# Shaping a minibinder against a MafI family immunity protein

The target is a MafI family immunity protein from Rhizobium, or possibly one domain of it: MDIENRLTELIRDFGRRLPDECIREYVSLAEHNECAVALENLCTQLYEYDVVPTPGELIVIQELSDGLHQERETWDFLGRADL

The starting design is a minibinder of 72 residues: MSPAAEERYLKNRLFRMFRAEAEAQGIEVPRGPPEPGSVRGLVQDVAEEAARRGLSDEEAMALFRERLEARR

Predicted structure:
Amino acid sequence: MDIENRLTELIRDFGRRLPDECIREYVSLAEHNECAVALENLCTQLYEYDVVPTPGELIVIQELSDGLHQERETWDFLGRADL
Amino acid sequence: MSPAAEERYLKNRLFRMFRAEAEAQGIEVPRGPPEPGSVRGLVQDVAEEAARRGLSDEEAMALFRERLEARR
Repeated sequence: MDIENRLTELIRDFGRRLPDECIREYVSLAEHNECAVALENLCTQLYEYDVVPTPGELIVIQELSDGLHQERETWDFLGRADL
Repeated sequence: MSPAAEERYLKNRLFRMFRAEAEAQGIEVPRGPPEPGSVRGLVQDVAEEAARRGLSDEEAMALFRERLEARR
């Protein structure tokens, strides 16, 4: 499964925890070859809306960030040491 | 990067900058759904406006600080 499909699946997984508008917007970015921007926006809004990713979701976020060559600061504020 | 993606990239960076600035001033920015009139909502609203207008970081920060001061 390529990065775009994995990212889209992840974004939709947050569909009940983030506004539908965010979900649609970030999926659209990913589908238009802007996966890096989509992931950055997703992570910021997870923090802003106080949505804590599950450990499995955080692993996917980390893997996608690595594959997109994103800075660690894109997501590392989401993970807690205890998670 | 498309113009729409550039706007979203700028908005996202400004979100982080504005939260950090408010906290540096001793203003708590709660997490959760934005309430009308809250600082949480102000961070979101100004970031949207500044990104839409294509403001520089300095211009965007000046706007944010002005709006914070206006709330005091």

The site is mostly helical and rich in acidic residues. Binder helix 1 runs past the target's E25, L29, E34 and V37, across E40, N41, T44 and Q45, and on to Y47 and E48. The binder loop that follows, together with helix 2, meets the target's stretch from Y47 to D50.

All structures and outcomes here are computed predictions about the interface, not measurements. Each variant makes one edit to the running best and is compared with it.

## Around the target's E48

F15→R, in binder helix 1, is predicted to impair binding severely. The phenylalanine rests against the target's T44, Q45 and E48, and with arginine in its place the model cannot place the binder reliably. A positive charge beside a glutamate looks attractive, but in this sequence it apparently cannot make up for losing the ring.

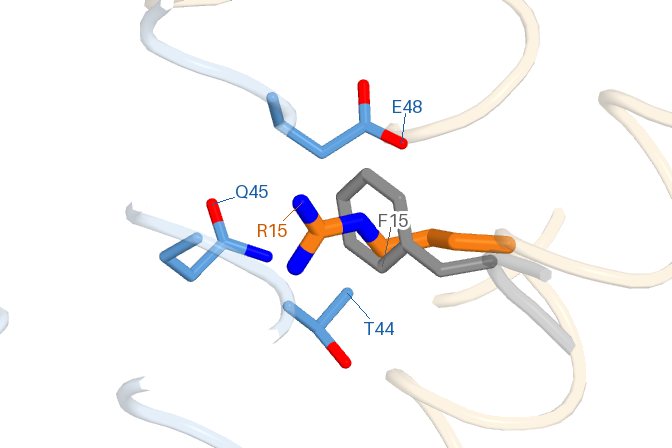
F15→R is overlaid on the earlier design's pose, with the old side chain in gray, the new one in orange and target residues T44, Q45 and E48 in blue. Throughout, dashed lines are the polar contacts of just the one model drawn; a bond that most other predictions lack is treated as absent in the text.

With R40→S in helix 2, the binder is far less likely to bind, by the model. The arginine lies along the target's E48, pairs with its charge and hydrogen-bonds to its backbone. Serine is neutral and probably too short to do this work, and no dependable binding arrangement emerges.

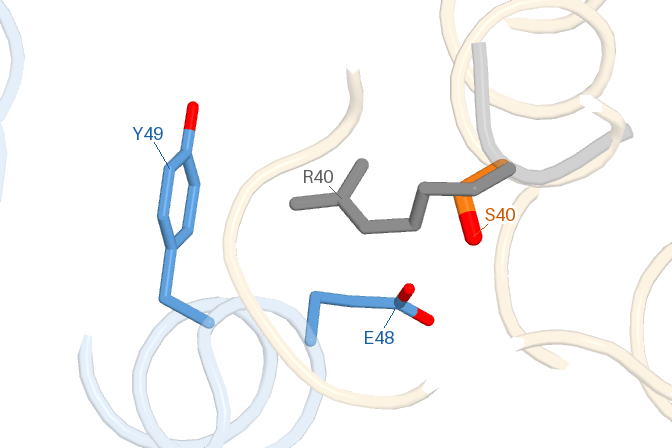
R40→S is shown on the earlier design's pose, beside target residues E48 and Y49.

The loop edit G32→I is predicted to destabilize the complex greatly. The glycine's backbone forms a hydrogen bond with the backbone of the target's E48. Isoleucine branches close to the main chain and restricts its shape, so it may disfavor the turn that glycine allows. The variant's placement is too uncertain to check this.

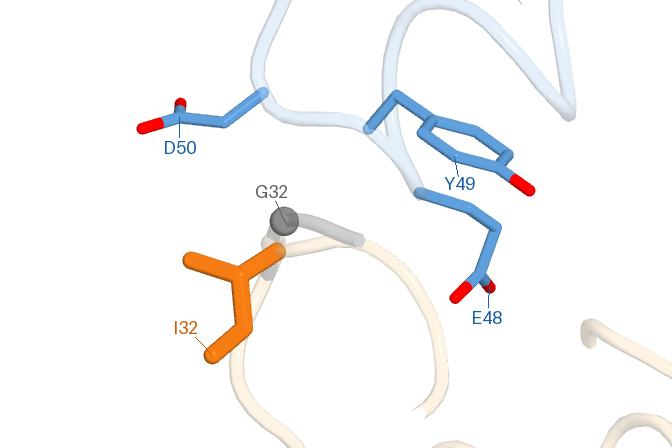
G32→I is laid onto the earlier design's pose, near target residues E48, Y49 and D50.

One residue back, R31→L gives a variant predicted to bind much more weakly. The binder's R31 leans on the target's Y47 and D50, with a hydrogen bond to the Y47 backbone and a salt bridge to D50. Leucine's hydrocarbon side chain can supply neither polar interaction, which may be why the model finds no convincing way to dock it.

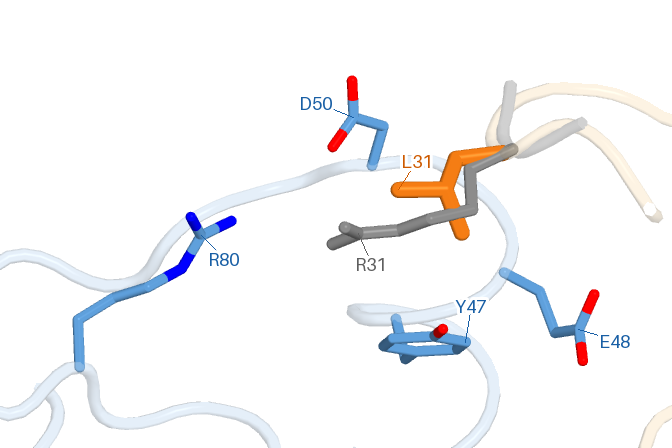
R31→L appears on the earlier design's pose, with target residues Y47, E48, D50 and R80.

## Along the binder's helices

G41→A, in helix 2, is predicted to improve binding. Neither residue makes lasting contact with the target, so contacts do not explain the gain. Alanine favors a helix more than glycine does, and it may steady the segment carrying the binder's R40. The edit is carried forward into the running best.

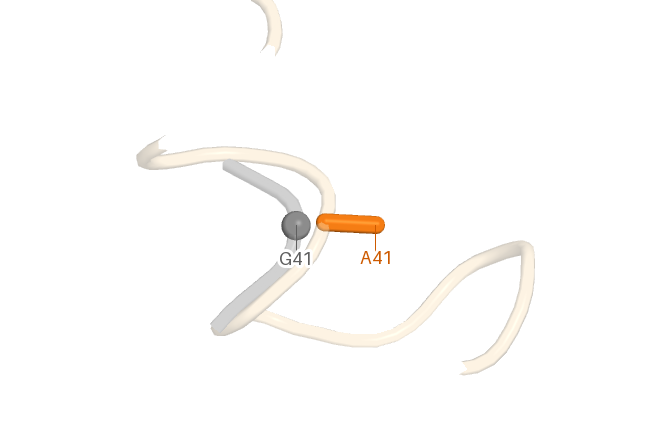
G41→A is seen in close-up, with no target residue near enough to draw.

On this background, F15→R makes the binder much less likely to bind, by the model. Here the phenylalanine sits against the target's Q45 and E48, while the arginine variant again has no trustworthy position on the target. The alanine in helix 2 is evidently not enough to make this swap tolerable.

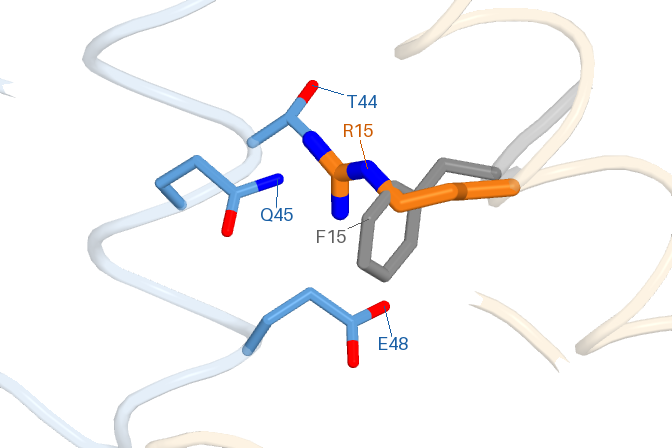
F15→R is superimposed on the earlier design's pose, next to target residues T44, Q45 and E48.

R19→K, farther along helix 1, is predicted to impair binding sharply. The arginine lies against the target's Y47 and forms a salt bridge with E48. Lysine keeps the charge, yet the model cannot settle on a bound arrangement. This suggests that arginine's reach and flat guanidinium group matter as well.

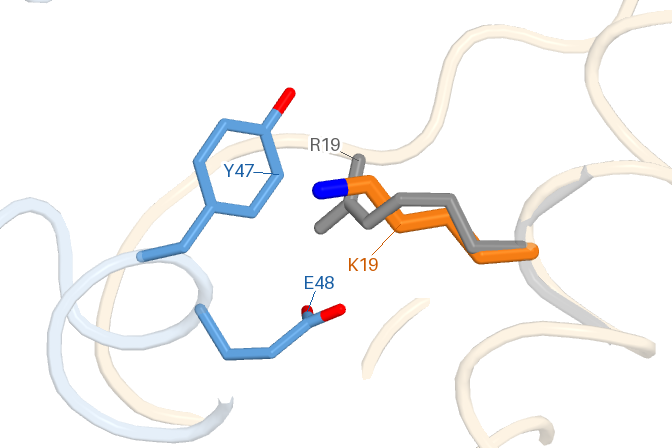
R19→K is drawn on the earlier design's pose, with target residues Y47 and E48.

With R8→A, early in helix 1, the modelled interface improves greatly. The arginine touches the target's L29 and forms a salt bridge with E25. Alanine keeps the L29 contact, and its backbone gains a hydrogen bond to the target's N41, while the binder's K11 takes over the pairing with E25. A small side chain plausibly lets the helix sit more snugly without leaving that charge unpartnered. The running best now carries G41→A and R8→A.

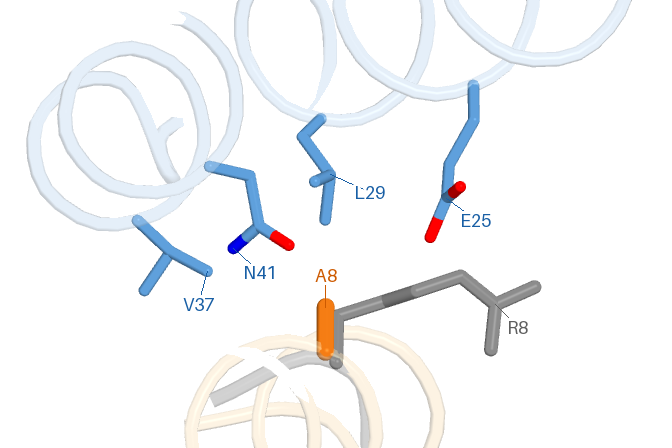
R8→A is shown among target residues E25, L29, V37 and N41.

At the same position, A8→V is predicted to destabilize the complex substantially. Valine touches the target's E25, L29, V37 and N41, but the backbone hydrogen bond to N41 disappears, and the binder's Y9 loses contact with the target's V37. The branched side chain seems to wedge the helix out of position. Touching more of the target need not mean fitting it better.

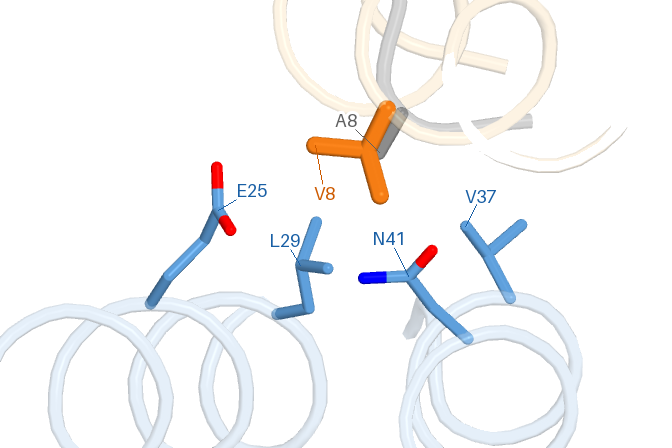
A8→V faces target residues E25, L29, V37 and N41.

## The target's Y47 to D50 stretch

The R19→N variant is predicted to bind far more weakly. Asparagine hydrogen-bonds to the target's E48, but gives up the salt bridge and the contact with Y47. The losses spread along helix 1, where the binder's A8 no longer bonds to the target's N41, and its Y9 and F15 part from the target's V37 and Q45, respectively. Together with the lysine result, this suggests that the position needs arginine's shape along with its charge.

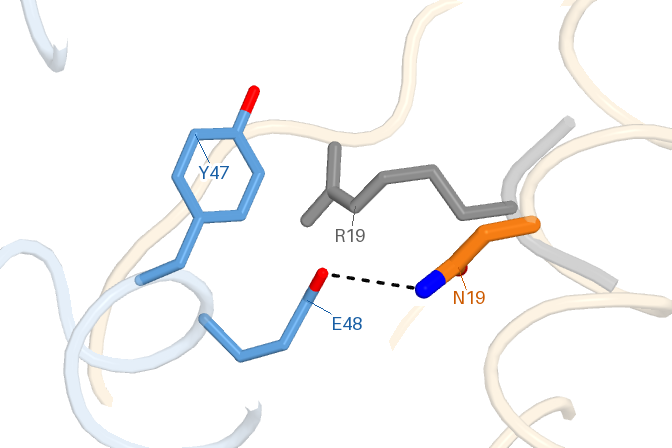
R19→N is pictured beside target residues Y47 and E48.

R40→V, in helix 2, makes the modelled interface deteriorate badly. Where arginine grips both the side chain and the backbone of the target's E48, valine has no persistent contact with the target. The binder's R19 now rests against E48, and its F15 loses the target's Q45. As with serine, a short neutral residue appears unable to span the gap.

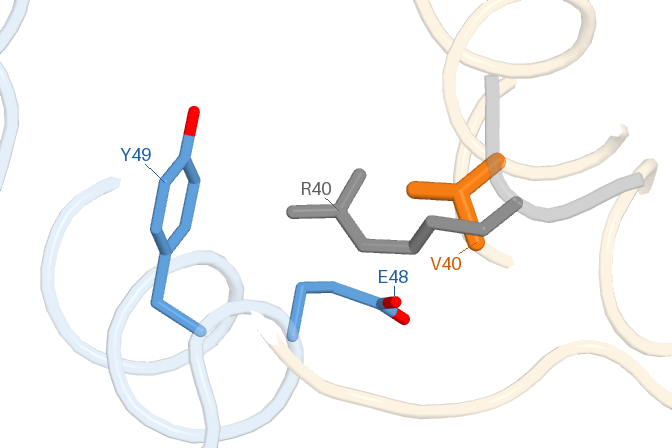
R40→V is shown with target residues E48 and Y49.

In the binder loop, G32→Y is predicted to impair binding heavily. The backbone hydrogen bond to the target's E48 survives, and the binder's R19 gains packing against that residue. In helix 1, however, A8 loses its bond to the target's N41, while Y9 and F15 lose the target's V37 and Q45. Keeping the local bond is therefore not enough, and a bulky residue in this loop may disturb how the whole binder sits.

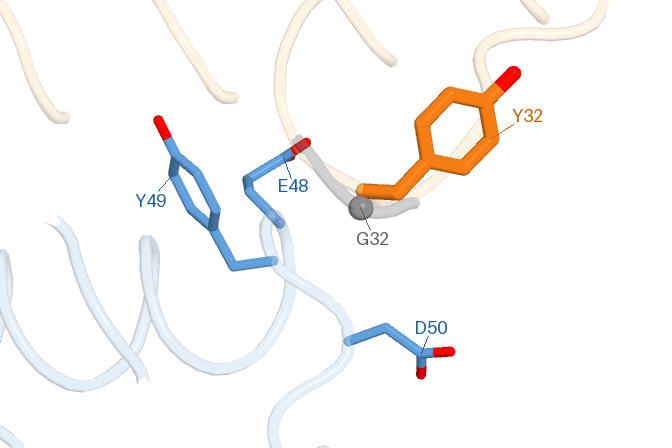
G32→Y lies near target residues E48, Y49 and D50.

## The target-facing side of helix 1

With N12→T, the binder is less likely to bind, by the model. In the middle of helix 1, asparagine nestles against the target's E40 and N41 and hydrogen-bonds to T44. Threonine touches E40 and T44 and bonds to N41 instead, while the binder's Y9 leaves the target's V37. It remains a polar partner, but seemingly one with less suitable geometry.

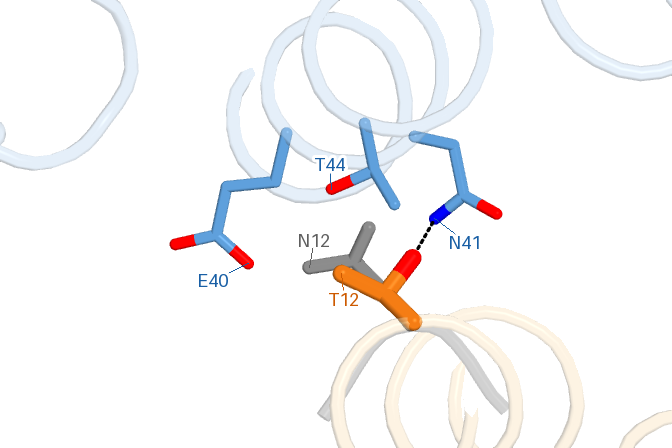
N12→T is drawn with target residues E40, N41 and T44.

N12→L is predicted to destabilize the complex severely. Leucine is close to asparagine in size and contacts the target's E40 and T44, but its side chain cannot hydrogen-bond. The binder's R16 gains a salt bridge to E40, yet its A8 loses the bond to the target's N41, and its F15 and R19 come away from the target's Q45 and Y47. This polar patch probably needs more than a matching shape.

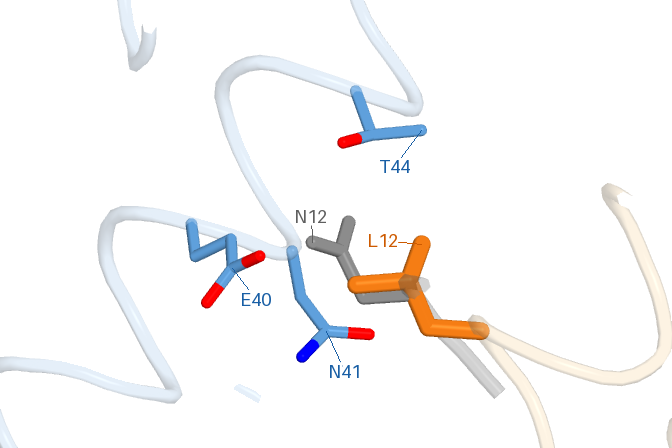
N12→L sits opposite target residues E40, N41 and T44.

The N12→F variant is predicted to bind much more weakly. The ring meets the target's E40 and T44 without asparagine's hydrogen bond. Elsewhere, the binder's Q44 gains a hydrogen bond to the target's Y49, while its Y9 and F15 lose the target's V37 and E48. Both nonpolar replacements fare worse than threonine, supporting the idea that binder position 12 needs to hydrogen-bond.

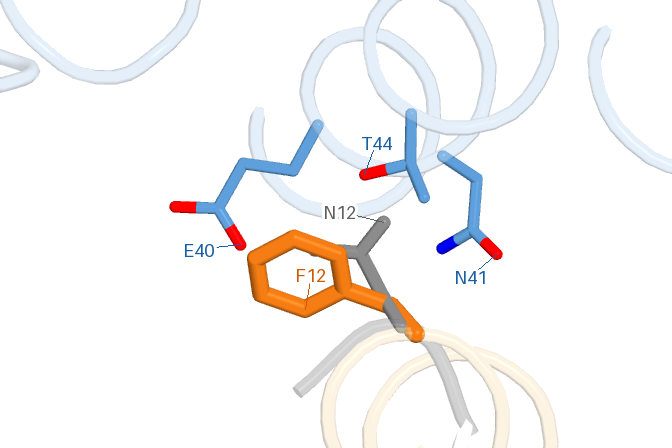
N12→F is seen alongside target residues E40, N41 and T44.

F15→L leaves predicted binding essentially unchanged. Phenylalanine covers the target's T44, Q45 and E48, whereas leucine reaches only T44, and the binder's Y9 also loses the target's V37. That these losses cost so little suggests the aromatic ring is dispensable in this background. The running best keeps F15.

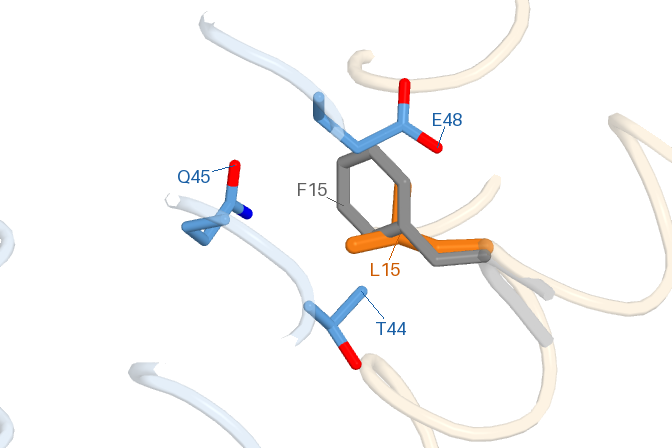
F15→L is shown next to target residues T44, Q45 and E48.

Near the start of helix 1, A5→I makes the modelled interface deteriorate sharply. Alanine and isoleucine both touch the target's E34, so the contacts offer no explanation. Isoleucine's weaker preference for helices, or its greasy bulk beside a charged residue, could be responsible.

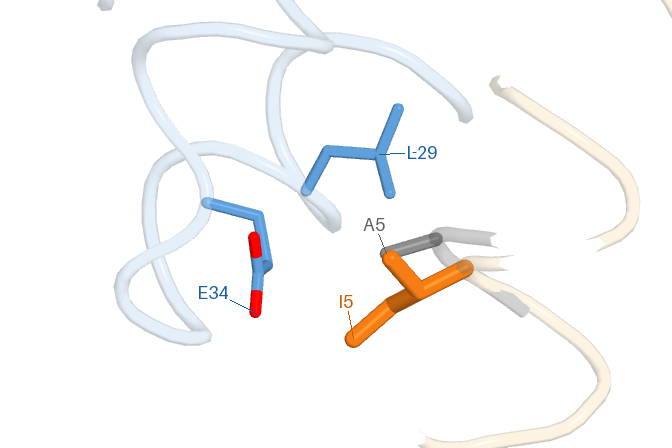
A5→I appears with target residues L29 and E34.

F15→R, now alongside G41→A and R8→A, is predicted to improve binding. Arginine keeps the ring's contacts with the target's T44 and Q45, gives up E48 and adds a hydrogen bond to N41. The binder's N12 gains a hydrogen bond to the backbone of the target's E40, and its Q44 gains one to the target's Y49, although its Y9 loses the target's V37. The edit joins the running best.

The same swap is strongly disfavored when the binder carries G41→A alone, so the difference lies in R8→A. Perhaps alanine there seats the helix so that R15 can reach the target's N41, or it relieves crowding of positive charges along the helix face. An edit's effect can depend on a residue two turns away.

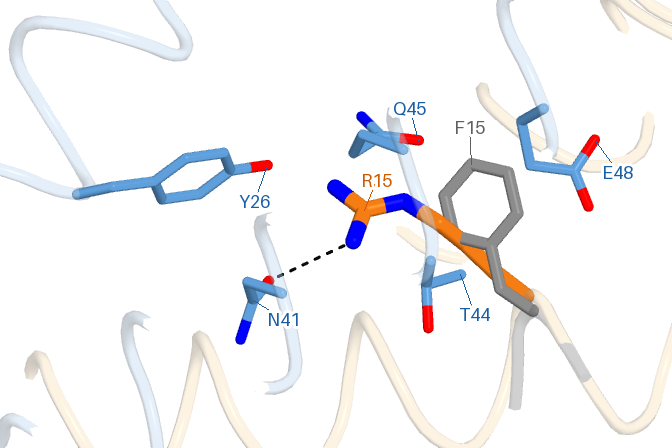
F15→R is shown among target residues Y26, N41, T44, Q45 and E48.

## The whole interface

The best design overall carries R8→A, F15→R and G41→A: MSPAAEEAYLKNRLRRMFRAEAEAQGIEVPRGPPEPGSVRALVQDVAEEAARRGLSDEEAMALFRERLEARR

It is predicted to bind much more tightly than the starting design, and the model is confident in its interface.

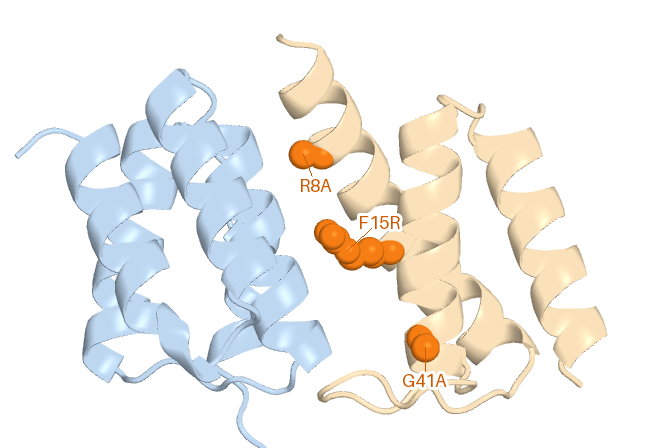
The final complex is shown whole, with the target in pale blue, the binder in pale orange and the side chains that differ from the start as orange spheres.

The predictions favor a binder that meets the target's Y47 to D50 stretch with arginines: R19 and R40 pair with the target's E48, and R31 with D50. Every shorter replacement tried at these positions is strongly disfavored, even lysine at 19. Glycine is preferred to bulky residues at binder position 32, where the loop bonds to the target's backbone.

Along helix 1, the predictions favor alanine at positions 5 and 8, with K11 serving the target's E25, and asparagine at 12 to hydrogen-bond with the target's T44. Once A8 is present, binder position 15 accepts phenylalanine or leucine and does better with arginine. In helix 2, alanine is preferred to glycine at 41, possibly as support for the helix.

By the model, the things to avoid in the binder are extra bulk at 5, 8 and 32, nonpolar side chains at 12, shortening the arginines at 19, 31 and 40, and placing arginine at 15 while R8 remains.